# Side-chain changes in a nanobody against a Nitrospirota cytochrome c domain

The site on this cytochrome c domain-containing protein from Nitrospirota posed a mixed chemical problem. Its helices and loops presented flexible, positively charged lysines alongside nonpolar leucine, methionine and tryptophan, so a binder had to cover greasy surface while accommodating nearby charges.

Target sequence: MRHTFRVKVVLGWVLALSAWCLTAQWVSAAEGDAAKGKSIYQSKCVNCHGTEGKGDGPLGQKVKPPATNFSSAESKKKSPEALQTTIENGVPKTSMMSWKKQLNEAEIQDVLAYVLSLRK

Starting nanobody (VHH) sequence: EVQLLESGGGLVQPGGSLRLSCAASGRTFIVLFQAWFRQAPGKERELVSEINGGGSANYADSVKGRFTISRDNSKNTLYLQMNSLKPEDTAVYYCNAILFIDGLIKEYWGQGTLVTVSS

Computed backbone of the complex, before any changes:
């Protein structure tokens, strides 16, 4: 009697954990907080990439190569995951620095969400 | 507050050499861009040389082959080696930087150092 009850409870927990893992992956992949991302973007990205992400910030054409326009055809071919990797690692031999020492994983997801909202 | 401190200017004869230095105060930063500009009396400020965060350098045509921009990351100091100086190189030379410091990307200018090339 007691062993059959424990098996039913264990099966219930396994199903709940599976549902939790799936929902966590969905939330992680899809839903950085763009409002928090806007604040990070305005303090750290805007001087090069501009308020609308067109690479037209006051320093955007001075840095070499020039800052990326997120709405360009070339930039729009990049997956959200590729953009995330660019933010984390930077672009070697350019003025685009790595951000993984400056921003934690949640903050990178937040700014990524905001950058994606600037794509037109 | 970050300051760019230029040194190495002075009076030199034609054909002579000078090395300009630009030291940045505030030791913790990442360099995104650095440059030397100059302004001769009655003229607009012009780019002399630039170096990006990745170390790629460019030069104005009037100084190519005579001037060399370099950076010592261990000393946070930008240099301009100026060889074969001409009277036309007489100007105030300004250090310029785009830095990531204190969580922000900002542009900085030095106060300038005078270079006079005259016999």
């Amino acid at each position: 009697m007691r062993h059959t009850f424990r098996v039913k409870v264990v099966l219930g927990w396994v199903l709940a954990l599976s549902a939790w893992c799936l929902t966590a992956q969905w939330v992680s992949a899809a839903e950085g907080d763009a409002a928090k991302g806007k604040s990070i973007y305005q303090s750290k990205c805007v001087n090069c990439h501009g308020t609308e992400g067109k690479g037209d910030g006051p320093l955007g054409q001075k840095v070499k190569p020039p800052a990326t326009n997120f709405s360009s055809a070339e930039s729009k071919k990049k997956s959200p995951e590729a953009l995330q990797t660019t933010i984390e690692n930077g672009v070697p031999k350019t003025s685009m620095m790595s951000w993984k020492k400056q921003l934690n994983e949640a903050e990178i997801q937040d700014v990524l969400a905001y950058v994606l909202s600037l794509r037109k | 507050e970050v300051q760019l401190l230029e040194s190495g200017g002075g009076l030199v004869q034609p054909g002579g050499s000078l090395r300009l230095s630009c030291a940045a105060s505030g030791r913790t930063f990442i360099v995104l861009f650095q440059a030397w500009f100059r302004q001769a009396p009655g003229k607009e400020r012009e780019l002399v040389s630039e170096i990006n965060g990745g170390g790629s350098a460019n030069y104005a045509d009037s100084v190519k082959g005579r001037f060399t921009i370099s950076r010592d990351n261990s000393k946070n100091t930008l240099y301009l080696q100026m060889n074969s100086l001409k009277p036309e190189d007489t100007a105030v030379y300004y250090c310029n930087a785009i830095l990531f410091i204190d969580g922000l990307i900002k542009e900085y200018w030095g106060q300038g150092t005078l270079v006079t090339v005259s016999s």

Residues are numbered sequentially along each chain, without an antibody numbering scheme. All structures and effects on binding were computed predictions, and none was measured.

## The CDR3 loop and its CDR1 and CDR2 neighbours

In trial 1, the binder was predicted to hold the target far more weakly should F100M be adopted. In the starting design, Phe100 in CDR3 rested against the target's Met97, Trp99 and Gln102. With methionine, no reliable binding arrangement emerged, suggesting that a flexible chain could not stand in for a flat, rigid ring.

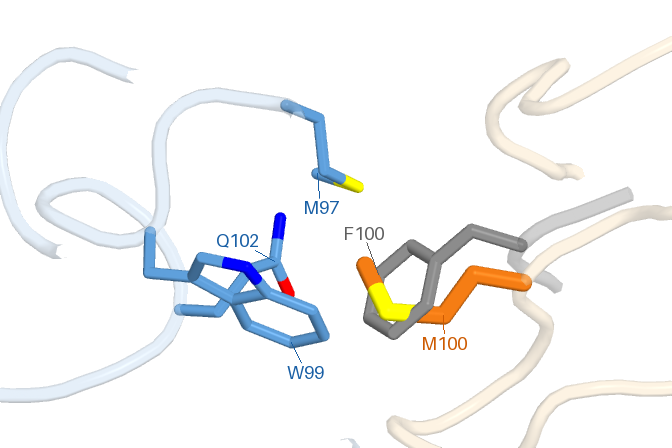
F100M is shown with the old side chain in gray, the new one in orange, and target Met97, Trp99 and Gln102 in blue. In every panel, a dashed line is a polar contact in that particular model; the text goes by what most predictions agree on, which may be fewer bonds.

Trial 2 compared F100L with the starting design, and predicted binding was far worse. The binder could not be placed with confidence. Leucine is strongly hydrophobic, so the target patch around Met97 and Trp99 probably required the shape of a ring as well as nonpolar character.

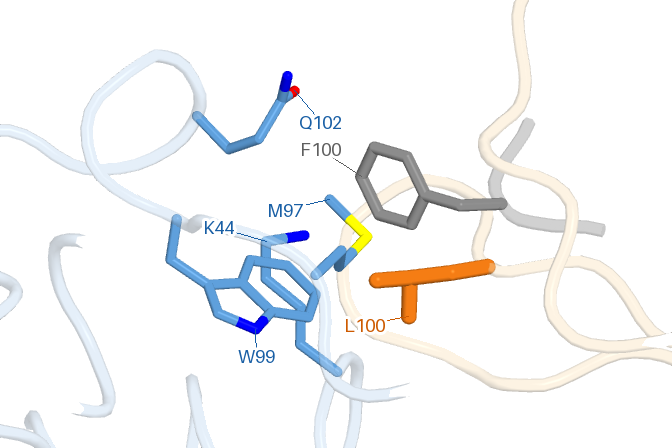
F100L is laid onto the earlier design's pose beside target Lys44, Met97, Trp99 and Gln102.

When L32P and I105V were put into the binder in trial 3, computed affinity fell sharply. Leu32 in CDR1 had touched target Met97 and made a backbone hydrogen bond to target Ser95, while the backbone of Ile105 in CDR3 had bonded to target Asn47. Proline constrains the backbone and removes its amide hydrogen, and valine shortens the side chain. With no dependable model of the complex, neither change could be singled out.

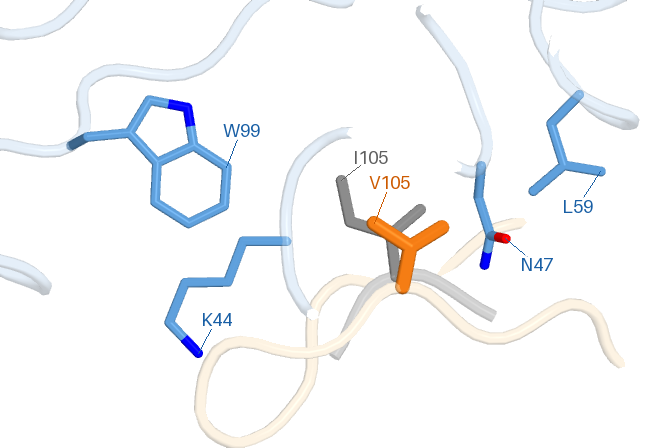
I105V is laid onto the earlier design's pose beside target Lys44, Asn47, Leu59 and Trp99.

It was through L104R that the binder was modified in trial 4, and its predicted affinity held about steady. Leucine and arginine alike only grazed target Ser43, which may explain why this CDR3 position tolerated a charge. A hydrogen bond from binder Asn52 to the backbone of target Lys64 disappeared without evident cost. The change was not kept.

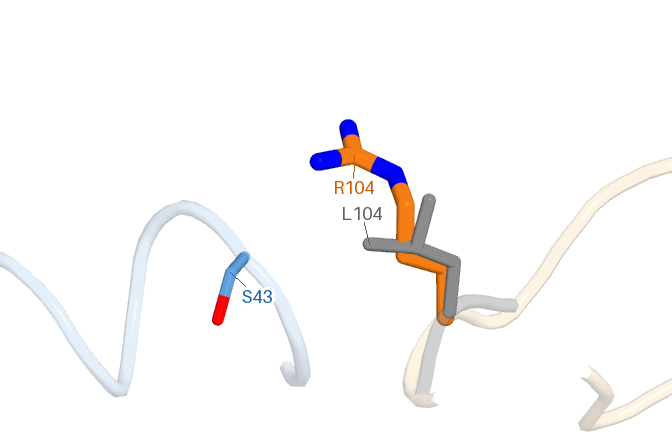
L104R is shown beside target Ser43.

In trial 5, L32N and N52E in the binder were expected to lower affinity greatly, and the binding position became uncertain. The first change put a polar amide where leucine had covered target Met97. The second, in CDR2, replaced the amide that had bonded to the backbone of target Lys64 with a carboxylate, which cannot donate a hydrogen bond. Either could have been responsible.

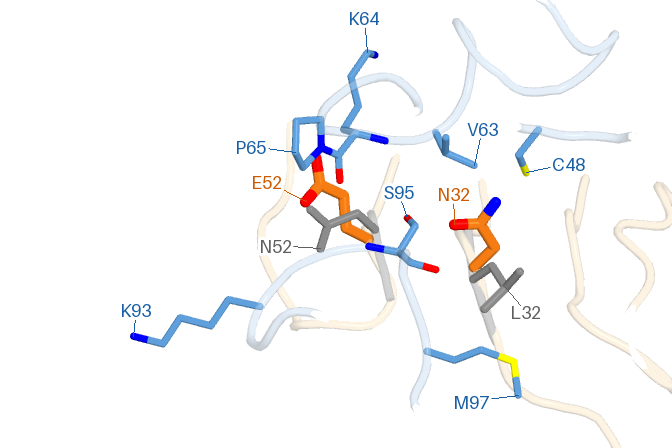
L32N and N52E are laid onto the earlier design's pose near target Lys64, Lys93, Ser95 and Met97.

Assuming the binder acquired E107Q, as in trial 6, the complex was predicted to be far less stable. Glu107 in CDR3 had lain against target Leu59 and formed a salt bridge with target Lys62. Glutamine has nearly the same size but no charge, and it yielded no convincing complex, which pointed to the charge as the important feature.

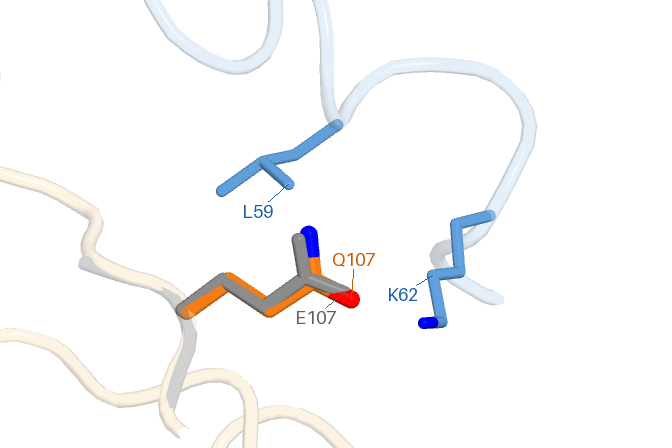
E107Q is laid onto the earlier design's pose beside target Leu59 and Lys62.

In trial 7, a far weaker hold on the target was expected should F100V and G103V be adopted together. No trustworthy arrangement was found. The pair removed the ring beside target Trp99 and added a branched side chain at binder Gly103, whose backbone had bonded to target Lys44. Glycine permits turns that valine resists, but losing the ring might have been enough by itself.

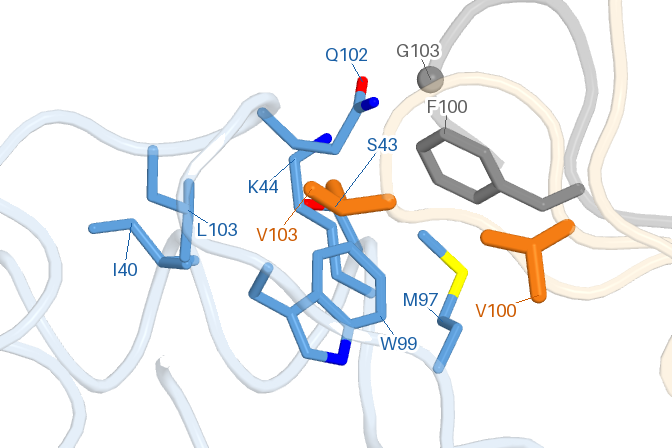
F100V and G103V are laid onto the earlier design's pose near target Ser43, Lys44, Met97, Trp99 and Gln102.

## The target loop from Lys93 to Gln102

Trial 8 set N52T against the starting design, still the best design so far, and predicted binding was better. Binder Asn52 had bonded to the backbone of target Lys64. Threonine instead bonded to the backbone of target Lys93 and nestled against target Lys64 and Thr94, while binder Ser56 gained contact with Lys93. Its combination of hydroxyl and methyl groups plausibly let it engage both target loops at once. N52T was carried forward.

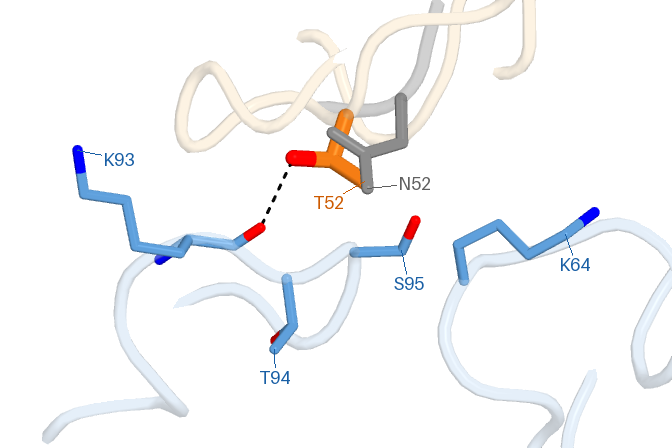
N52T is shown with target Lys64, Lys93, Thr94 and Ser95.

When I30F was put into this new design in trial 9, modelled affinity fell. Phenylalanine at this CDR1 position still touched target Met97, as isoleucine had, and binder Glu107 gained packing against target Lys62. However, binder Leu32 lost contact with Met97, and binder Ser56 with target Lys93. The different shape may have nudged the neighbouring loops out of place.

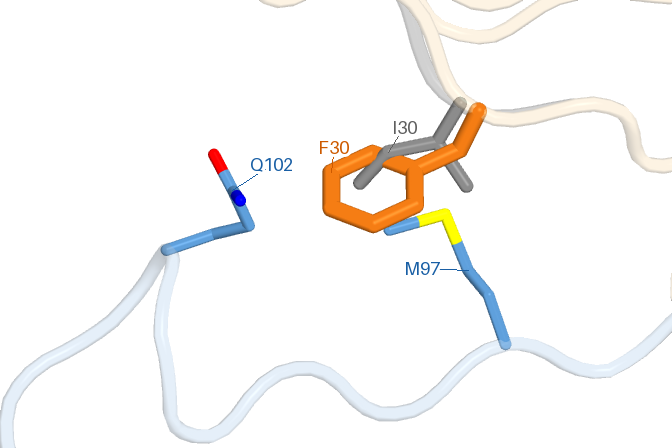
I30F is shown with target Met97 and Gln102.

Trial 10 modified the binder through I30H, and its predicted affinity also fell. Histidine kept the contact with target Met97, and binder Glu107 again gained packing against target Lys62, so the contacts did not explain the decline. Both results were consistent with position 30 suiting a branched aliphatic side chain better than a ring.

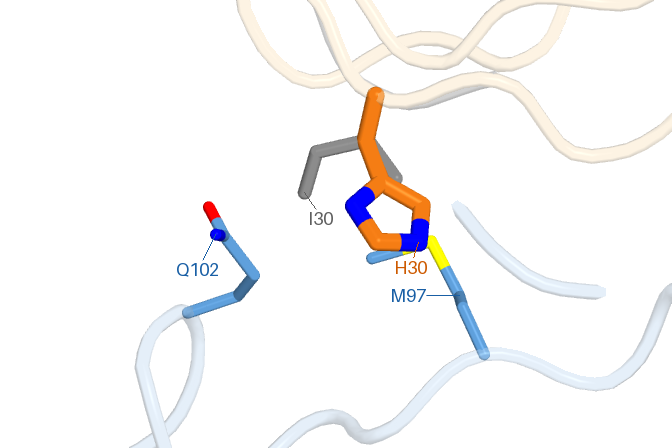
I30H is shown with target Met97 and Gln102.

In trial 11, F33L and F100Y in the binder were expected to raise affinity. Tyr100 preserved the ring's contacts with target Met97, Trp99 and Gln102 while adding a hydroxyl group. In CDR1, the smaller Leu33 lay against target Lys64, whereas Phe33 had lain against target Lys62. Binder Ile98 reached target Val63, and binder Gly103 regained the backbone hydrogen bond to target Lys44 seen in the starting design.

In exchange, target Lys62 lost its contact with binder Phe37 and its hydrogen bond with binder Asn96, and binder Thr52 no longer touched Lys64. The interface seemed to have settled into a better overall fit, although neither change could be credited alone. Both joined N52T in the best design so far.

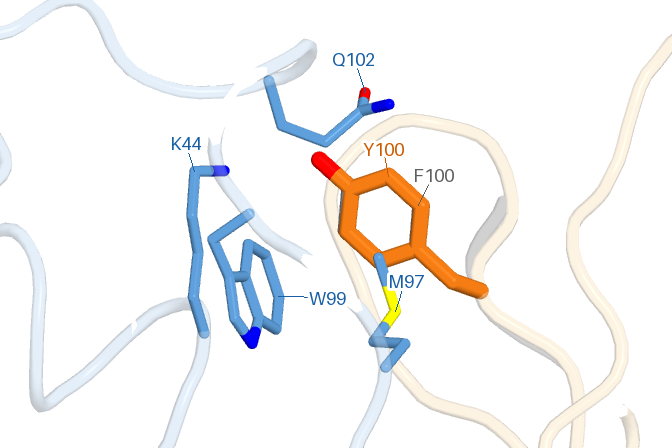
F100Y is shown with target Lys44, Met97, Trp99 and Gln102.

## The surface between target Asn47 and Trp99

Assuming that design acquired I105N, as in trial 12, the computed complex was far less stable. By this stage, binder Ile105 leaned on target Trp99 besides making its backbone hydrogen bond to target Asn47. Asparagine could in principle make the same backbone bond, yet its binding geometry was unresolved. A polar side chain was probably a poor partner for the tryptophan.

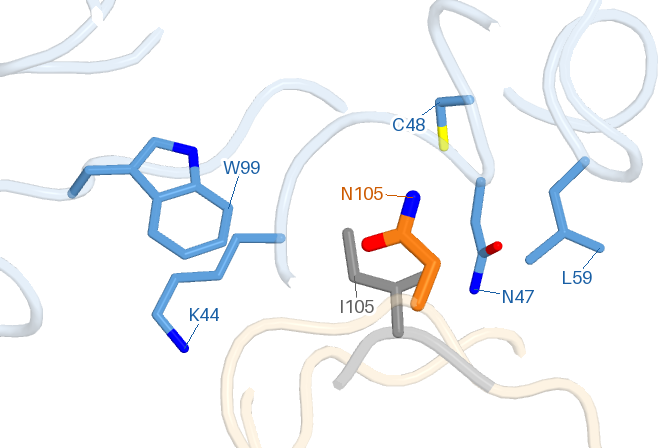
I105N is laid onto the earlier design's pose near target Lys44, Asn47, Leu59 and Trp99.

In trial 13, the target was predicted to be held far more weakly should I105W be adopted. Tryptophan offered ample nonpolar surface but gave no credible placement of the binder. The space that isoleucine occupied beside target Asn47 and Trp99 may have been too small for it.

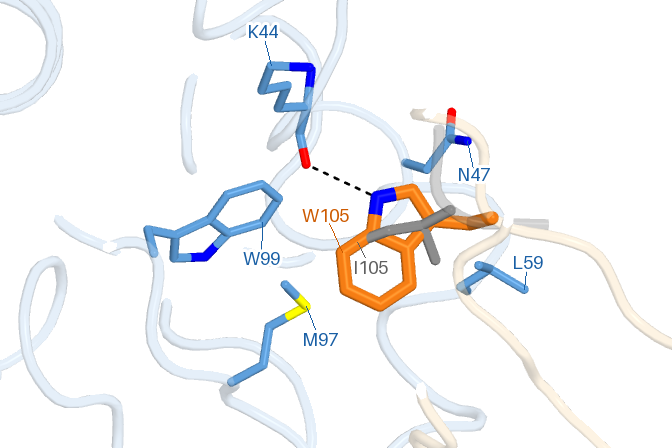
I105W is shown with target Lys44, Asn47, Leu59, Met97 and Trp99.

## Around target Lys64

Trial 14 compared E50Y with the best design so far, and predicted binding was far worse. Glu50 in CDR2 had lain along target Lys64 and formed a salt bridge with it. The variant docked differently, with Tyr50 bonding to the backbone of target Lys44 and touching target Asn47 and Leu59. These new contacts did not compensate, suggesting that the charge pair had helped to orient the whole binder.

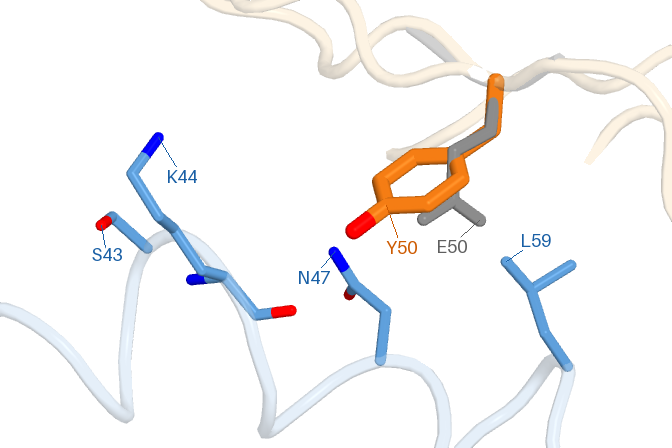
E50Y is shown with the old binder laid onto the new pose, beside target Ser43, Lys44, Asn47 and Leu59.

When L33P and T52V were put into the binder in trial 15, expected affinity dropped steeply. Pro33 touched target Val63 in place of Lys64. Val52 touched Lys64 but gave up threonine's hydrogen bond to the backbone of target Lys93 and its contact with target Thr94. Binder Ser56 also left Lys93, and binder Ile98 traded target Val63 for Lys62. Valine resembles threonine in shape but lacks the hydroxyl, a plausible source of the loss, though proline may also have distorted CDR1.

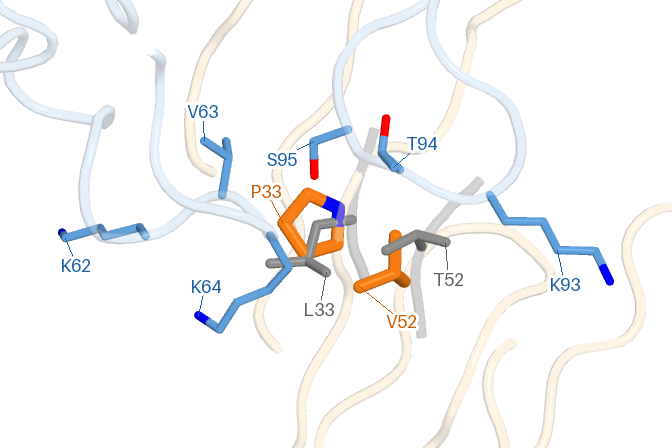
L33P and T52V are shown with target Lys62, Val63, Lys64, Lys93 and Thr94.

## CDR3 against target Lys44, Met97 and Trp99

It was through Y100V and L104D that the binder was modified in trial 16, and its computed affinity fell greatly, leaving no well-defined complex. Valine removed the ring that had covered target Met97, Trp99 and Gln102, and aspartate introduced a charge where leucine had touched target Ser43. Earlier trials made the ring the likelier cause, but the aspartate was not tested alone.

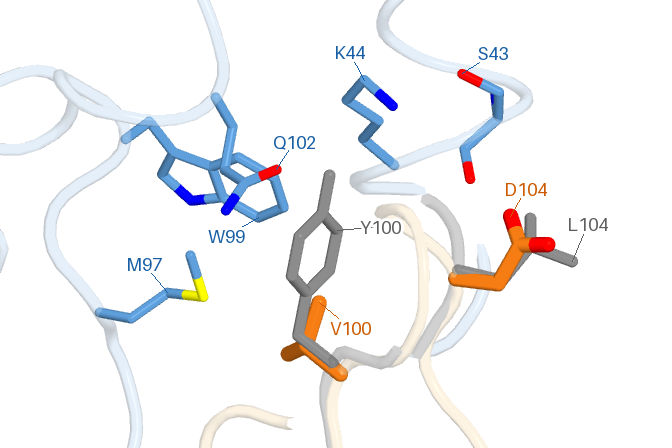
Y100V and L104D are shown with target Ser43, Lys44, Met97, Trp99 and Gln102.

In trial 17, Y100R in the binder was expected to lower affinity severely. Arginine can stack on tryptophan, but no reliable arrangement replaced tyrosine's fit against target Met97, Trp99 and Gln102. Like every other nonaromatic residue tried here, it seemed unable to do the work of the ring, and its positive charge may also have been unwelcome on a lysine-rich surface.

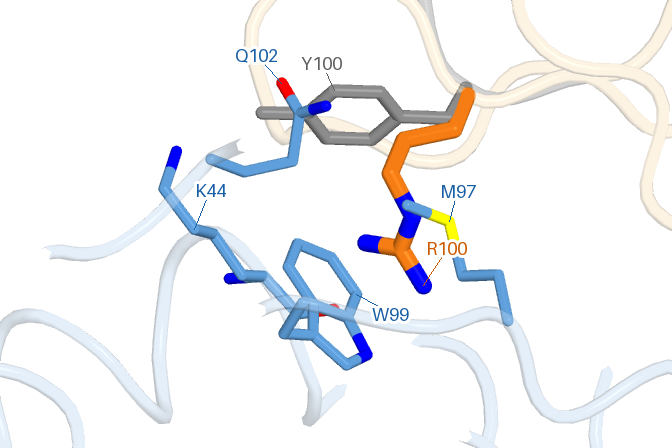
Y100R is laid onto the earlier design's pose beside target Lys44, Met97, Trp99 and Gln102.

Assuming the binder acquired L33F and I105F, as in trial 18, the complex was predicted to be far less stable. The restored Phe33 touched target Lys62 as well as Lys64, and Phe105 spread beyond target Trp99 to Leu59 and Met97. Binder Thr52 gained contact with Lys64, and binder Ile98 moved from target Val63 to Lys62.

However, the backbone hydrogen bonds from binder position 105 to target Asn47 and from binder Gly103 to target Lys44 were lost, as was the contact of binder Glu107 with Leu59. Added bulk may have lifted the CDR3 backbone away from the target, although the two changes were not separated. Neither was kept.

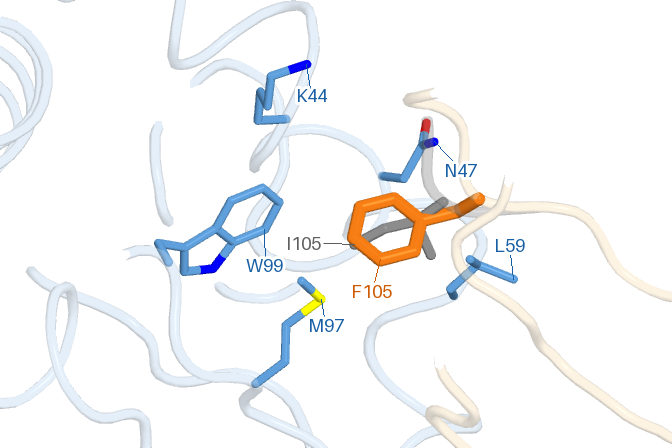
I105F is shown with target Lys44, Asn47, Leu59, Met97 and Trp99.

## The interface as a whole

The best design overall came from trial 11 and carried F33L, N52T and F100Y. It was predicted to bind far better than the starting design, and its interface was modelled with moderate confidence.

Final sequence: EVQLLESGGGLVQPGGSLRLSCAASGRTFIVLLQAWFRQAPGKERELVSEITGGGSANYADSVKGRFTISRDNSKNTLYLQMNSLKPEDTAVYYCNAILYIDGLIKEYWGQGTLVTVSS

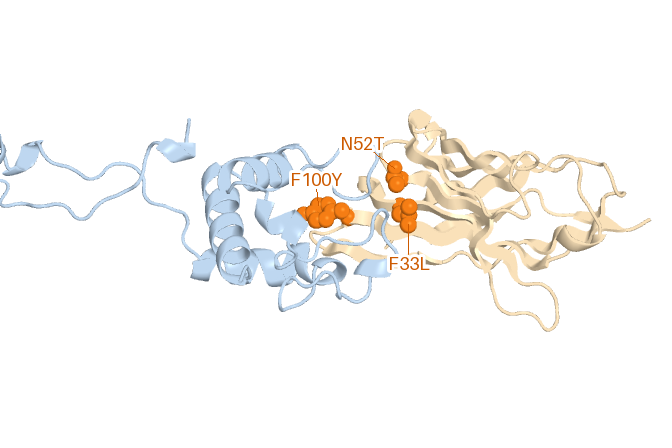
The final complex is shown with the target in pale blue, the binder in pale orange, and the side chains changed by F33L, N52T and F100Y as orange spheres.

The predictions favored an aromatic ring, tyrosine or phenylalanine, at binder position 100 against target Met97, Trp99 and Gln102. They also favored glutamates at binder positions 50 and 107, paired with target Lys64 and Lys62 respectively, and threonine at 52 to reach the backbone of target Lys93. Around these, the preferred binder used medium-sized aliphatic side chains: Ile30 and Leu32 on target Met97, Ile105 on target Trp99, and Leu33, tested only alongside Tyr100, on target Lys64. It also kept the backbone hydrogen bonds from Gly103 and Ile105 to target Lys44 and Asn47.

Binder position 104 tolerated arginine, but the predictions argued against nonaromatic residues at 100, loss of either glutamate, rings at 30, and polar or bulky residues at 105. Prolines in CDR1 fared poorly too, though only paired changes tested them. Extra packing was not favored where it came with the loss of a salt bridge or the CDR3 backbone hydrogen bonds.